# Antibody variants against a DUF1801 protein

The target is a DUF1801 domain-containing protein from Dethiobacter alkaliphilus, possibly one domain of it. The site spans a helical face and a neighbouring stretch of short helix and loop.

Target sequence: MSKFETIDEYTQALDGWKLEAARKLDQLVLEVAPEAQRVMKWKQPTYEDHGLLCYFVAFKNHINFGFFRGTEIEDPNGLLEGSGDKMRHVKIKSTDDINDALKQLIAFALELNRNNNS

Starting antibody Fv: VH: QVQLQQSGAELAKPGASVNLSCKASGYTETSLIVHWVKQRPGQGLEWIGYIFANADVASYNQQFKDKATLTADKSSSTAYMQLSRLTYEDSSVYYCARSNPRDPDVGFAMVVWGTGTTVTVSS VL: DVLMTQIPLSLPVSLGDQASISCRSSQNLINSNGKIFLEWYLQKPGQSPKLLIYKVSNRFSGVPDRFSGSGSGTDFTLKISRVEAEDLGVYYCFQSSYLPYTFGSGTKLEIK

H: and L: mark heavy- and light-chain residues, and unprefixed residues are the target's. Numbering runs sequentially along each chain, not by an antibody scheme. All structures and binding changes here are computed, not measured. Each variant is built on the best design so far, the incumbent, and compared with it.

## CDR-H2 and the light-chain loops

The first mutation is H:A55L, at an alanine that rests against Q104 and hydrogen-bonds through its backbone to K103. The predicted affinity shows a steep decline from the incumbent. No reliable pose emerges, and leucine may simply be too large this close to the helix.

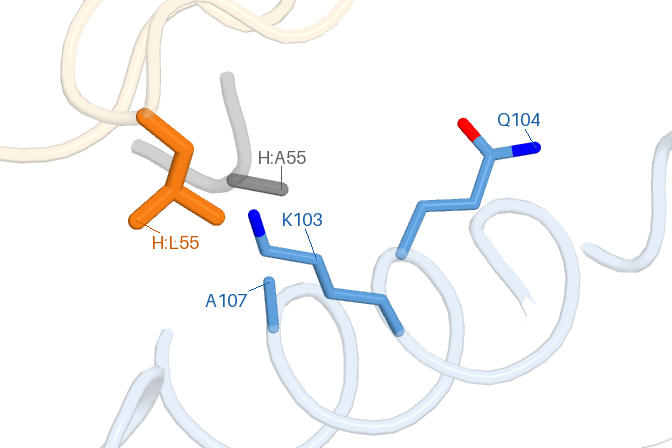
H:A55L overlaid on the earlier pose near K103, Q104 and A107, with the old side chain gray, the new one orange and target residues blue. In every panel, a dashed line is a polar contact in that particular model; the text follows the consensus of the predictions, so the two can differ.

L:Y101T replaces a CDR-L3 tyrosine that only grazes P76. This variant gives a large predicted affinity loss. The complex cannot be placed with confidence, which so marginal a contact does not explain.

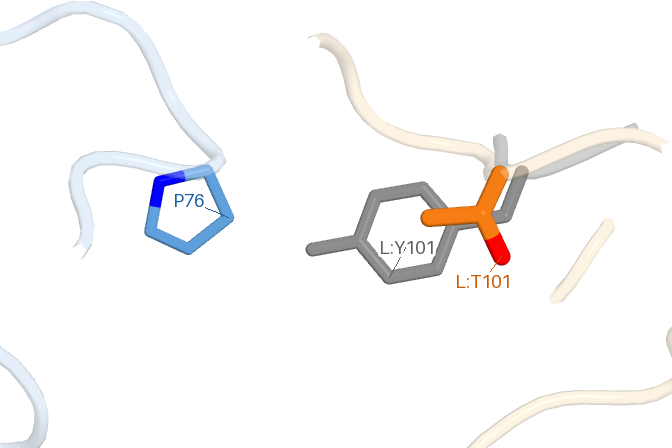
L:Y101T overlaid on the earlier pose beside P76.

H:D56Y and L:L99K change an aspartate at the edge of K103 and a leucine lying against P76. Introduced into the incumbent, they sharply reduce predicted binding. The pose is uncertain. Lysine may be a poor partner for the nonpolar proline ring, but either mutation could be responsible.

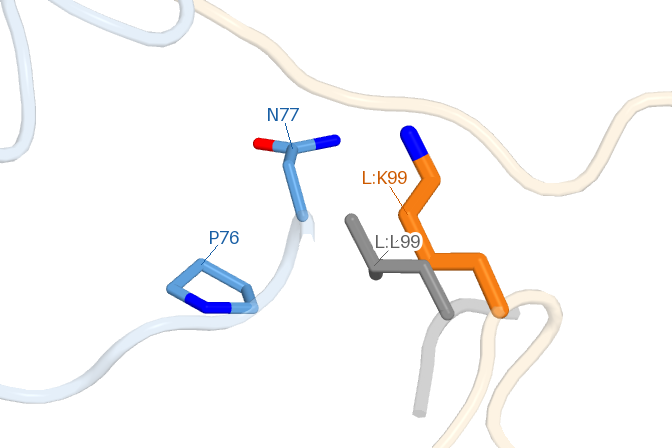
L:L99K overlaid on the earlier pose near P76 and N77.

Next come H:V57E, at a valine that sits against D100 and Q104, and L:K35Q, at a lysine bonded to the T71 backbone. Predicted affinity falls far below the incumbent's. No dependable pose remains to inspect, though a glutamate beside D100 would plausibly be repelled.

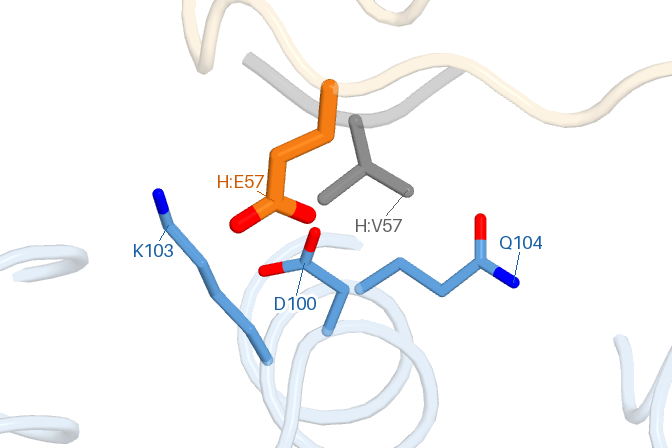
H:V57E overlaid on the earlier pose near D100, K103 and Q104.

## The helical face around F108 and E111

H:A55G trims the alanine beside Q104, while H:R102T replaces a CDR-H3 arginine that salt-bridges E111 and contacts N115 through packing and a backbone hydrogen bond. The variant registers a large loss in predicted affinity. Its binding mode is unresolved. Threonine cannot supply the salt bridge and glycine may loosen CDR-H2, so both are suspects.

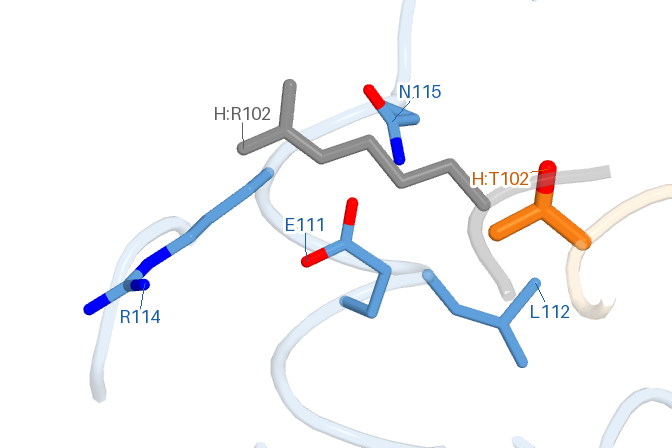
H:R102T with E111, L112, R114 and N115.

H:F52R exchanges a phenylalanine lying on A107 and F108. Placed in the incumbent, it greatly weakens modelled binding. No trustworthy pose results, probably because this nonpolar patch suits a ring better than a buried charge.

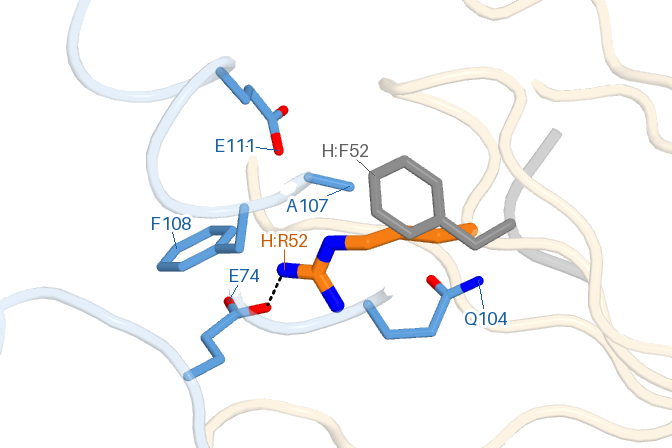
H:F52R with E74, Q104, A107, F108 and E111.

H:V34I alters a CDR-H1 residue with no lasting target contact, and H:F108L alters a CDR-H3 ring that meets E74 and the target's own F108. Predicted affinity improves on the incumbent's, and both mutations carry forward. Leucine keeps both contacts, and H:I33 now also reaches F108. The nonpolar cluster may fit together better, although the two contributions cannot be separated.

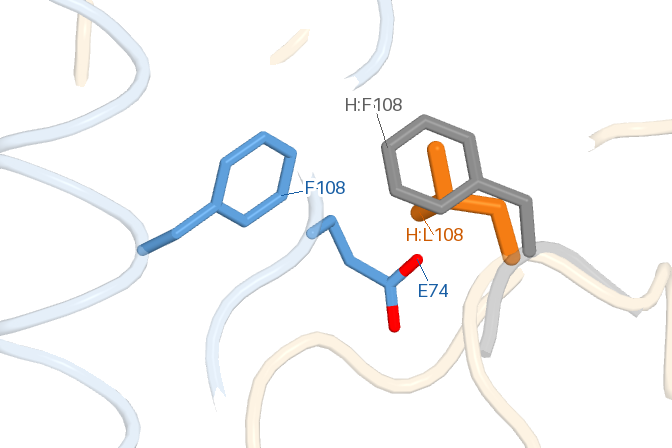
H:F108L with target residues E74 and F108.

## CDR-L1 and the target loop

H:L32Q and L:N31K both change residues without a consistent target contact. The variant shows a large predicted affinity loss. The lysine bonds to the D75 and P76 backbone and lies along N77 and G78, and H:P101 reaches F108. However, L:S32 loses its bond to D75, and L:N33 loses its G70 bond and T71 packing. The new contacts may displace more useful ones, while H:L32Q could also affect its own loop.

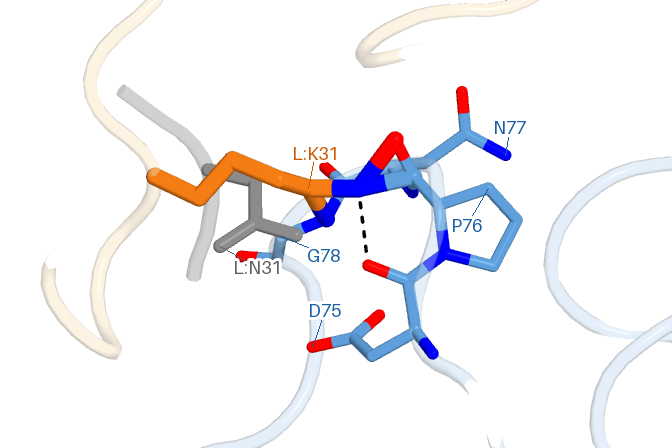
L:N31K with D75, P76, N77 and G78, the old binder overlaid on the new pose.

L:F37M replaces a ring that just brushes E74. In the incumbent, it strengthens predicted binding and is carried forward. Methionine makes no persistent target contact, and L:N33 loses a hydrogen bond to R88, so the contacts do not account for the gain.

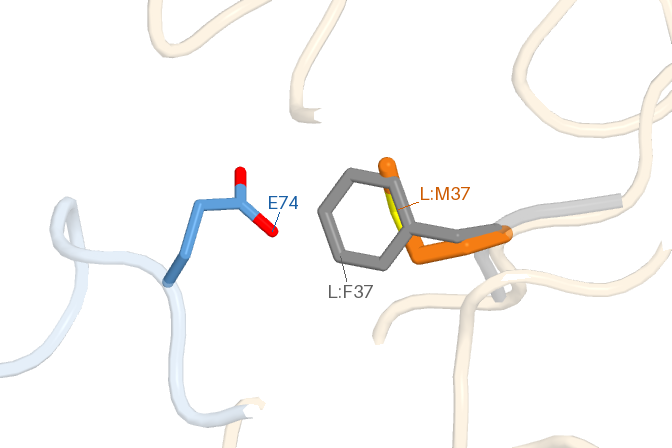
L:F37M beside E74.

## The heavy-chain loops and their light-chain neighbours

H:Y50A removes a hydrogen bond to Q104, and L:Y101H changes the tyrosine skirting P76. The predicted affinity drops far below the incumbent's. Histidine settles against P76, but alanine has no stable contact and the pose shifts. CDR-H1 gains contacts with E111, R114 and N115, while H:I33 leaves F108 and H:A55 leaves K103 and Q104. H:Y50 may help hold the antibody in register along the helix.

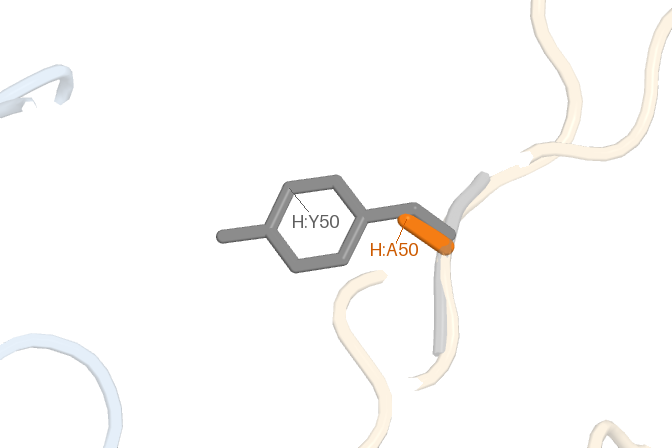
H:Y50A, the old binder overlaid on the new pose, with no target residue near enough to draw.

H:S31G removes a serine hydrogen-bonded to E111, and H:D56N neutralizes the aspartate near K103. This variant takes a large loss in predicted affinity. The glycine backbone bonds to N115, the new asparagine has no regular contact, and H:N54 and H:A55 add contacts with E111 and A107, respectively. These apparently fail to offset the lost H:I33–F108 packing and the H:Y50–Q104 and H:A55–K103 bonds.

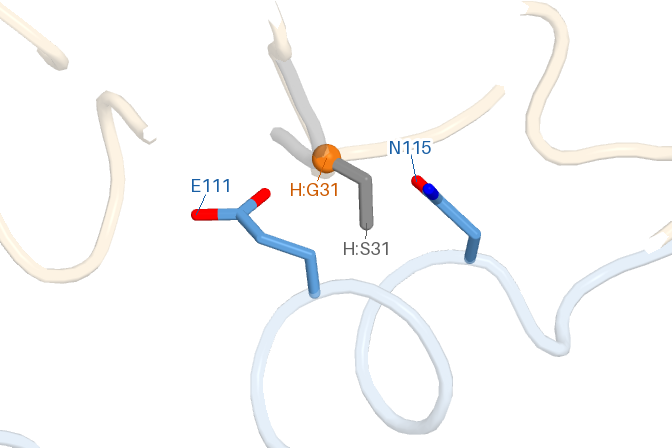
H:S31G with E111 and N115, the old binder overlaid on the new pose.

H:Y50E and H:A55P change the tyrosine bonded to Q104 and the alanine contacting K103 and Q104. Added to the incumbent, they severely reduce predicted binding. The pose is unreliable. Glutamate lacks tyrosine's reach, and proline restricts the backbone, so either could disturb CDR-H2.

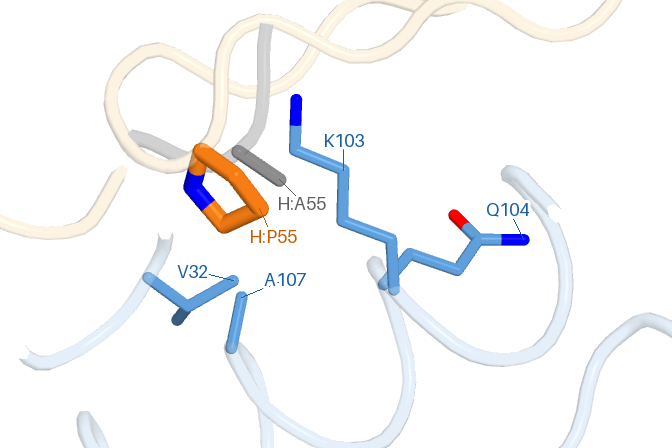
H:A55P overlaid on the earlier pose near V32, K103, Q104 and A107.

H:V57P changes the valine now resting on D100, K103 and Q104. It comes with L:N33H, at an asparagine that lies against T71 and bonds to the backbone of G70, T71 and I73. Predicted affinity declines steeply from the incumbent's. No clear pose is found. Histidine may not reproduce the amide's bonding geometry, and proline may distort CDR-H2.

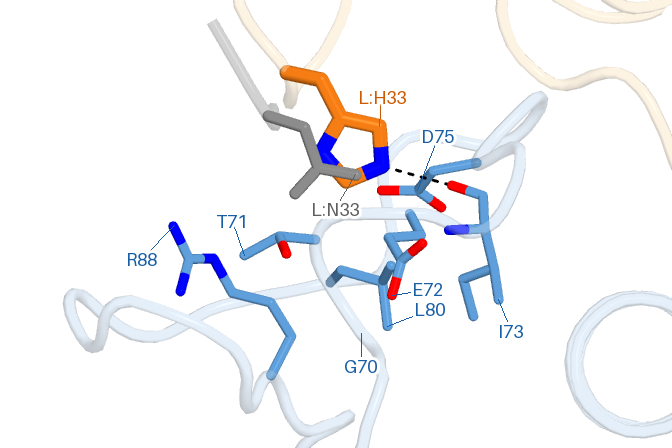
L:N33H with G70, T71, E72, I73, D75, L80 and R88.

H:N54R replaces an asparagine hydrogen-bonded to E111, and L:Y98H changes a CDR-L3 residue with no sustained target contact. The variant gains predicted affinity and becomes the incumbent. Arginine lies along A107, L110 and E111 and forms a salt bridge with E111, while histidine stays uninvolved. The added packing and charge pairing plausibly outweigh the nearby positive R114, though neither mutation is tested alone.

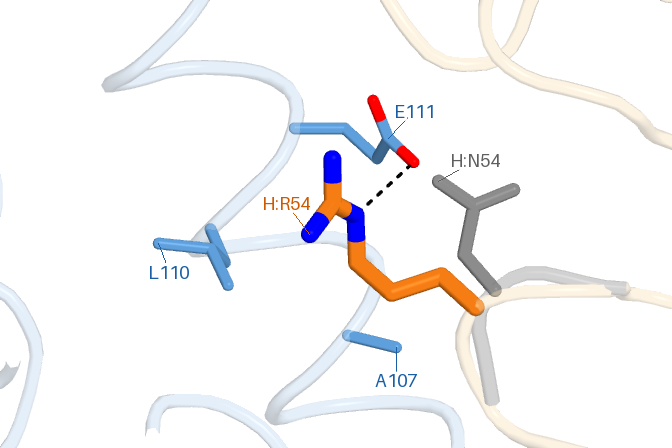
H:N54R with A107, L110 and E111.

## Around Q104, E74 and P76

H:S31D and H:Y50M change the hydrogen-bond partners of E111 and Q104, respectively. Introduced into the incumbent, they produce a large loss in expected binding. Aspartate puts negative charge beside E111, methionine contacts P76 instead of Q104, and H:A55 also loses its Q104 packing. Repulsion and a looser hold on Q104 may both contribute.

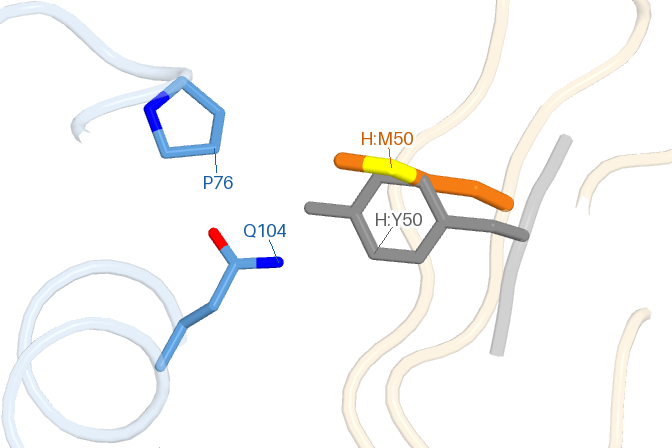
H:Y50M with P76 and Q104.

H:Y50N shortens the Q104 partner, and H:P104G replaces a CDR-H3 proline resting on E72 and L112. Predicted affinity lands far below the incumbent's. Asparagine finds no steady partner, and glycine only skims E74. The pair probably costs reach, packing and loop rigidity.

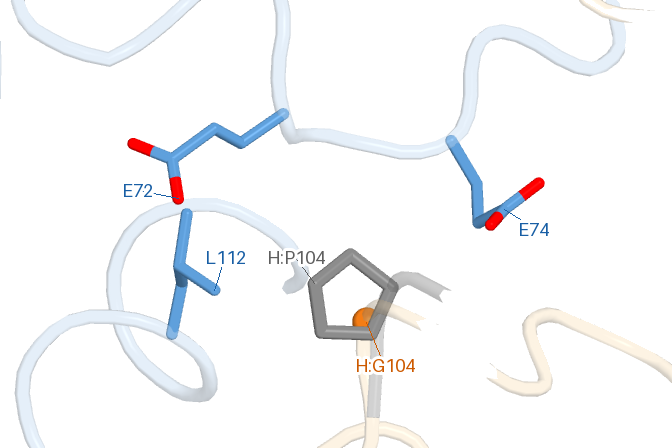
H:P104G with E72, E74 and L112.

L:Y101R changes the tyrosine at the fringe of P76. This variant gives a predicted affinity loss. Arginine holds no target contact. L:N33 trades its T71 and I73 backbone bonds for one to R88, and L:K35 regains its T71 bond. Given the threonine result too, the tyrosine may matter mainly by supporting neighbouring loops.

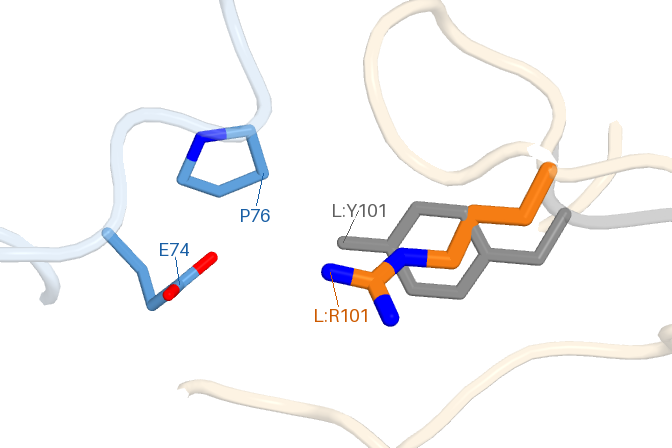
L:Y101R with E74 and P76.

## The whole interface

The best design carries H:V34I, H:N54R, H:F108L, L:F37M and L:Y98H. It is predicted to bind far better than the starting antibody, with a confidently modelled interface.

Final sequence: VH: QVQLQQSGAELAKPGASVNLSCKASGYTETSLIIHWVKQRPGQGLEWIGYIFARADVASYNQQFKDKATLTADKSSSTAYMQLSRLTYEDSSVYYCARSNPRDPDVGLAMVVWGTGTTVTVSS VL: DVLMTQIPLSLPVSLGDQASISCRSSQNLINSNGKIMLEWYLQKPGQSPKLLIYKVSNRFSGVPDRFSGSGSGTDFTLKISRVEAEDLGVYYCFQSSHLPYTFGSGTKLEIK

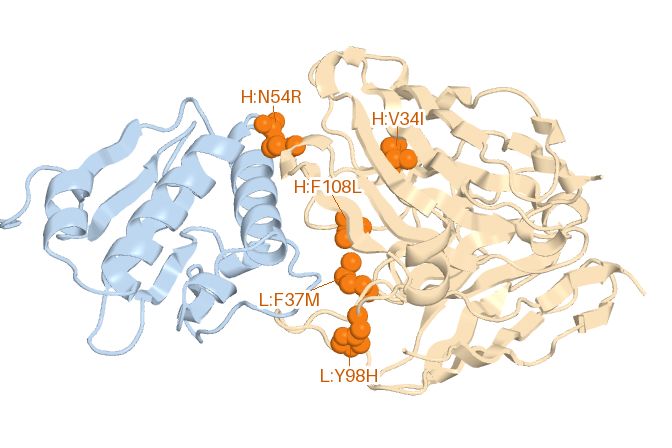
The final complex, with the target pale blue, the binder pale orange and side chains that differ from the start as orange spheres.

The predictions favor nonpolar cover over A107 and F108, supplied by aromatic H:F52, aliphatic H:I33 and H:L108, and H:P101. Next to it, E111 suits positive charges and hydrogen-bond donors: arginines at H:54 and H:102 and serine at H:31. Near D100, K103 and Q104, they favor tyrosine at H:50, small alanine at H:55 and valine at H:57, with H:P104 covering E72 and L112 across the site.

On the light chain, the favored arrangement has compact polar L:S32 and L:N33 bonding to D75 and the backbone of G70, T71 and I73, and leucine at L:99 against P76. Despite little direct contact, methionine is preferred to phenylalanine at L:37, and tyrosine is best kept at L:101.

The clearest things to avoid are bulk at H:55, charge in place of H:F52 and loss of the L:101 tyrosine. Acidic side chains beside D100 or E111, prolines in CDR-H2 and replacements for H:Y50 also look unfavorable, though that evidence comes only from paired mutations. New contacts offer little predicted benefit when they come at the cost of the existing network.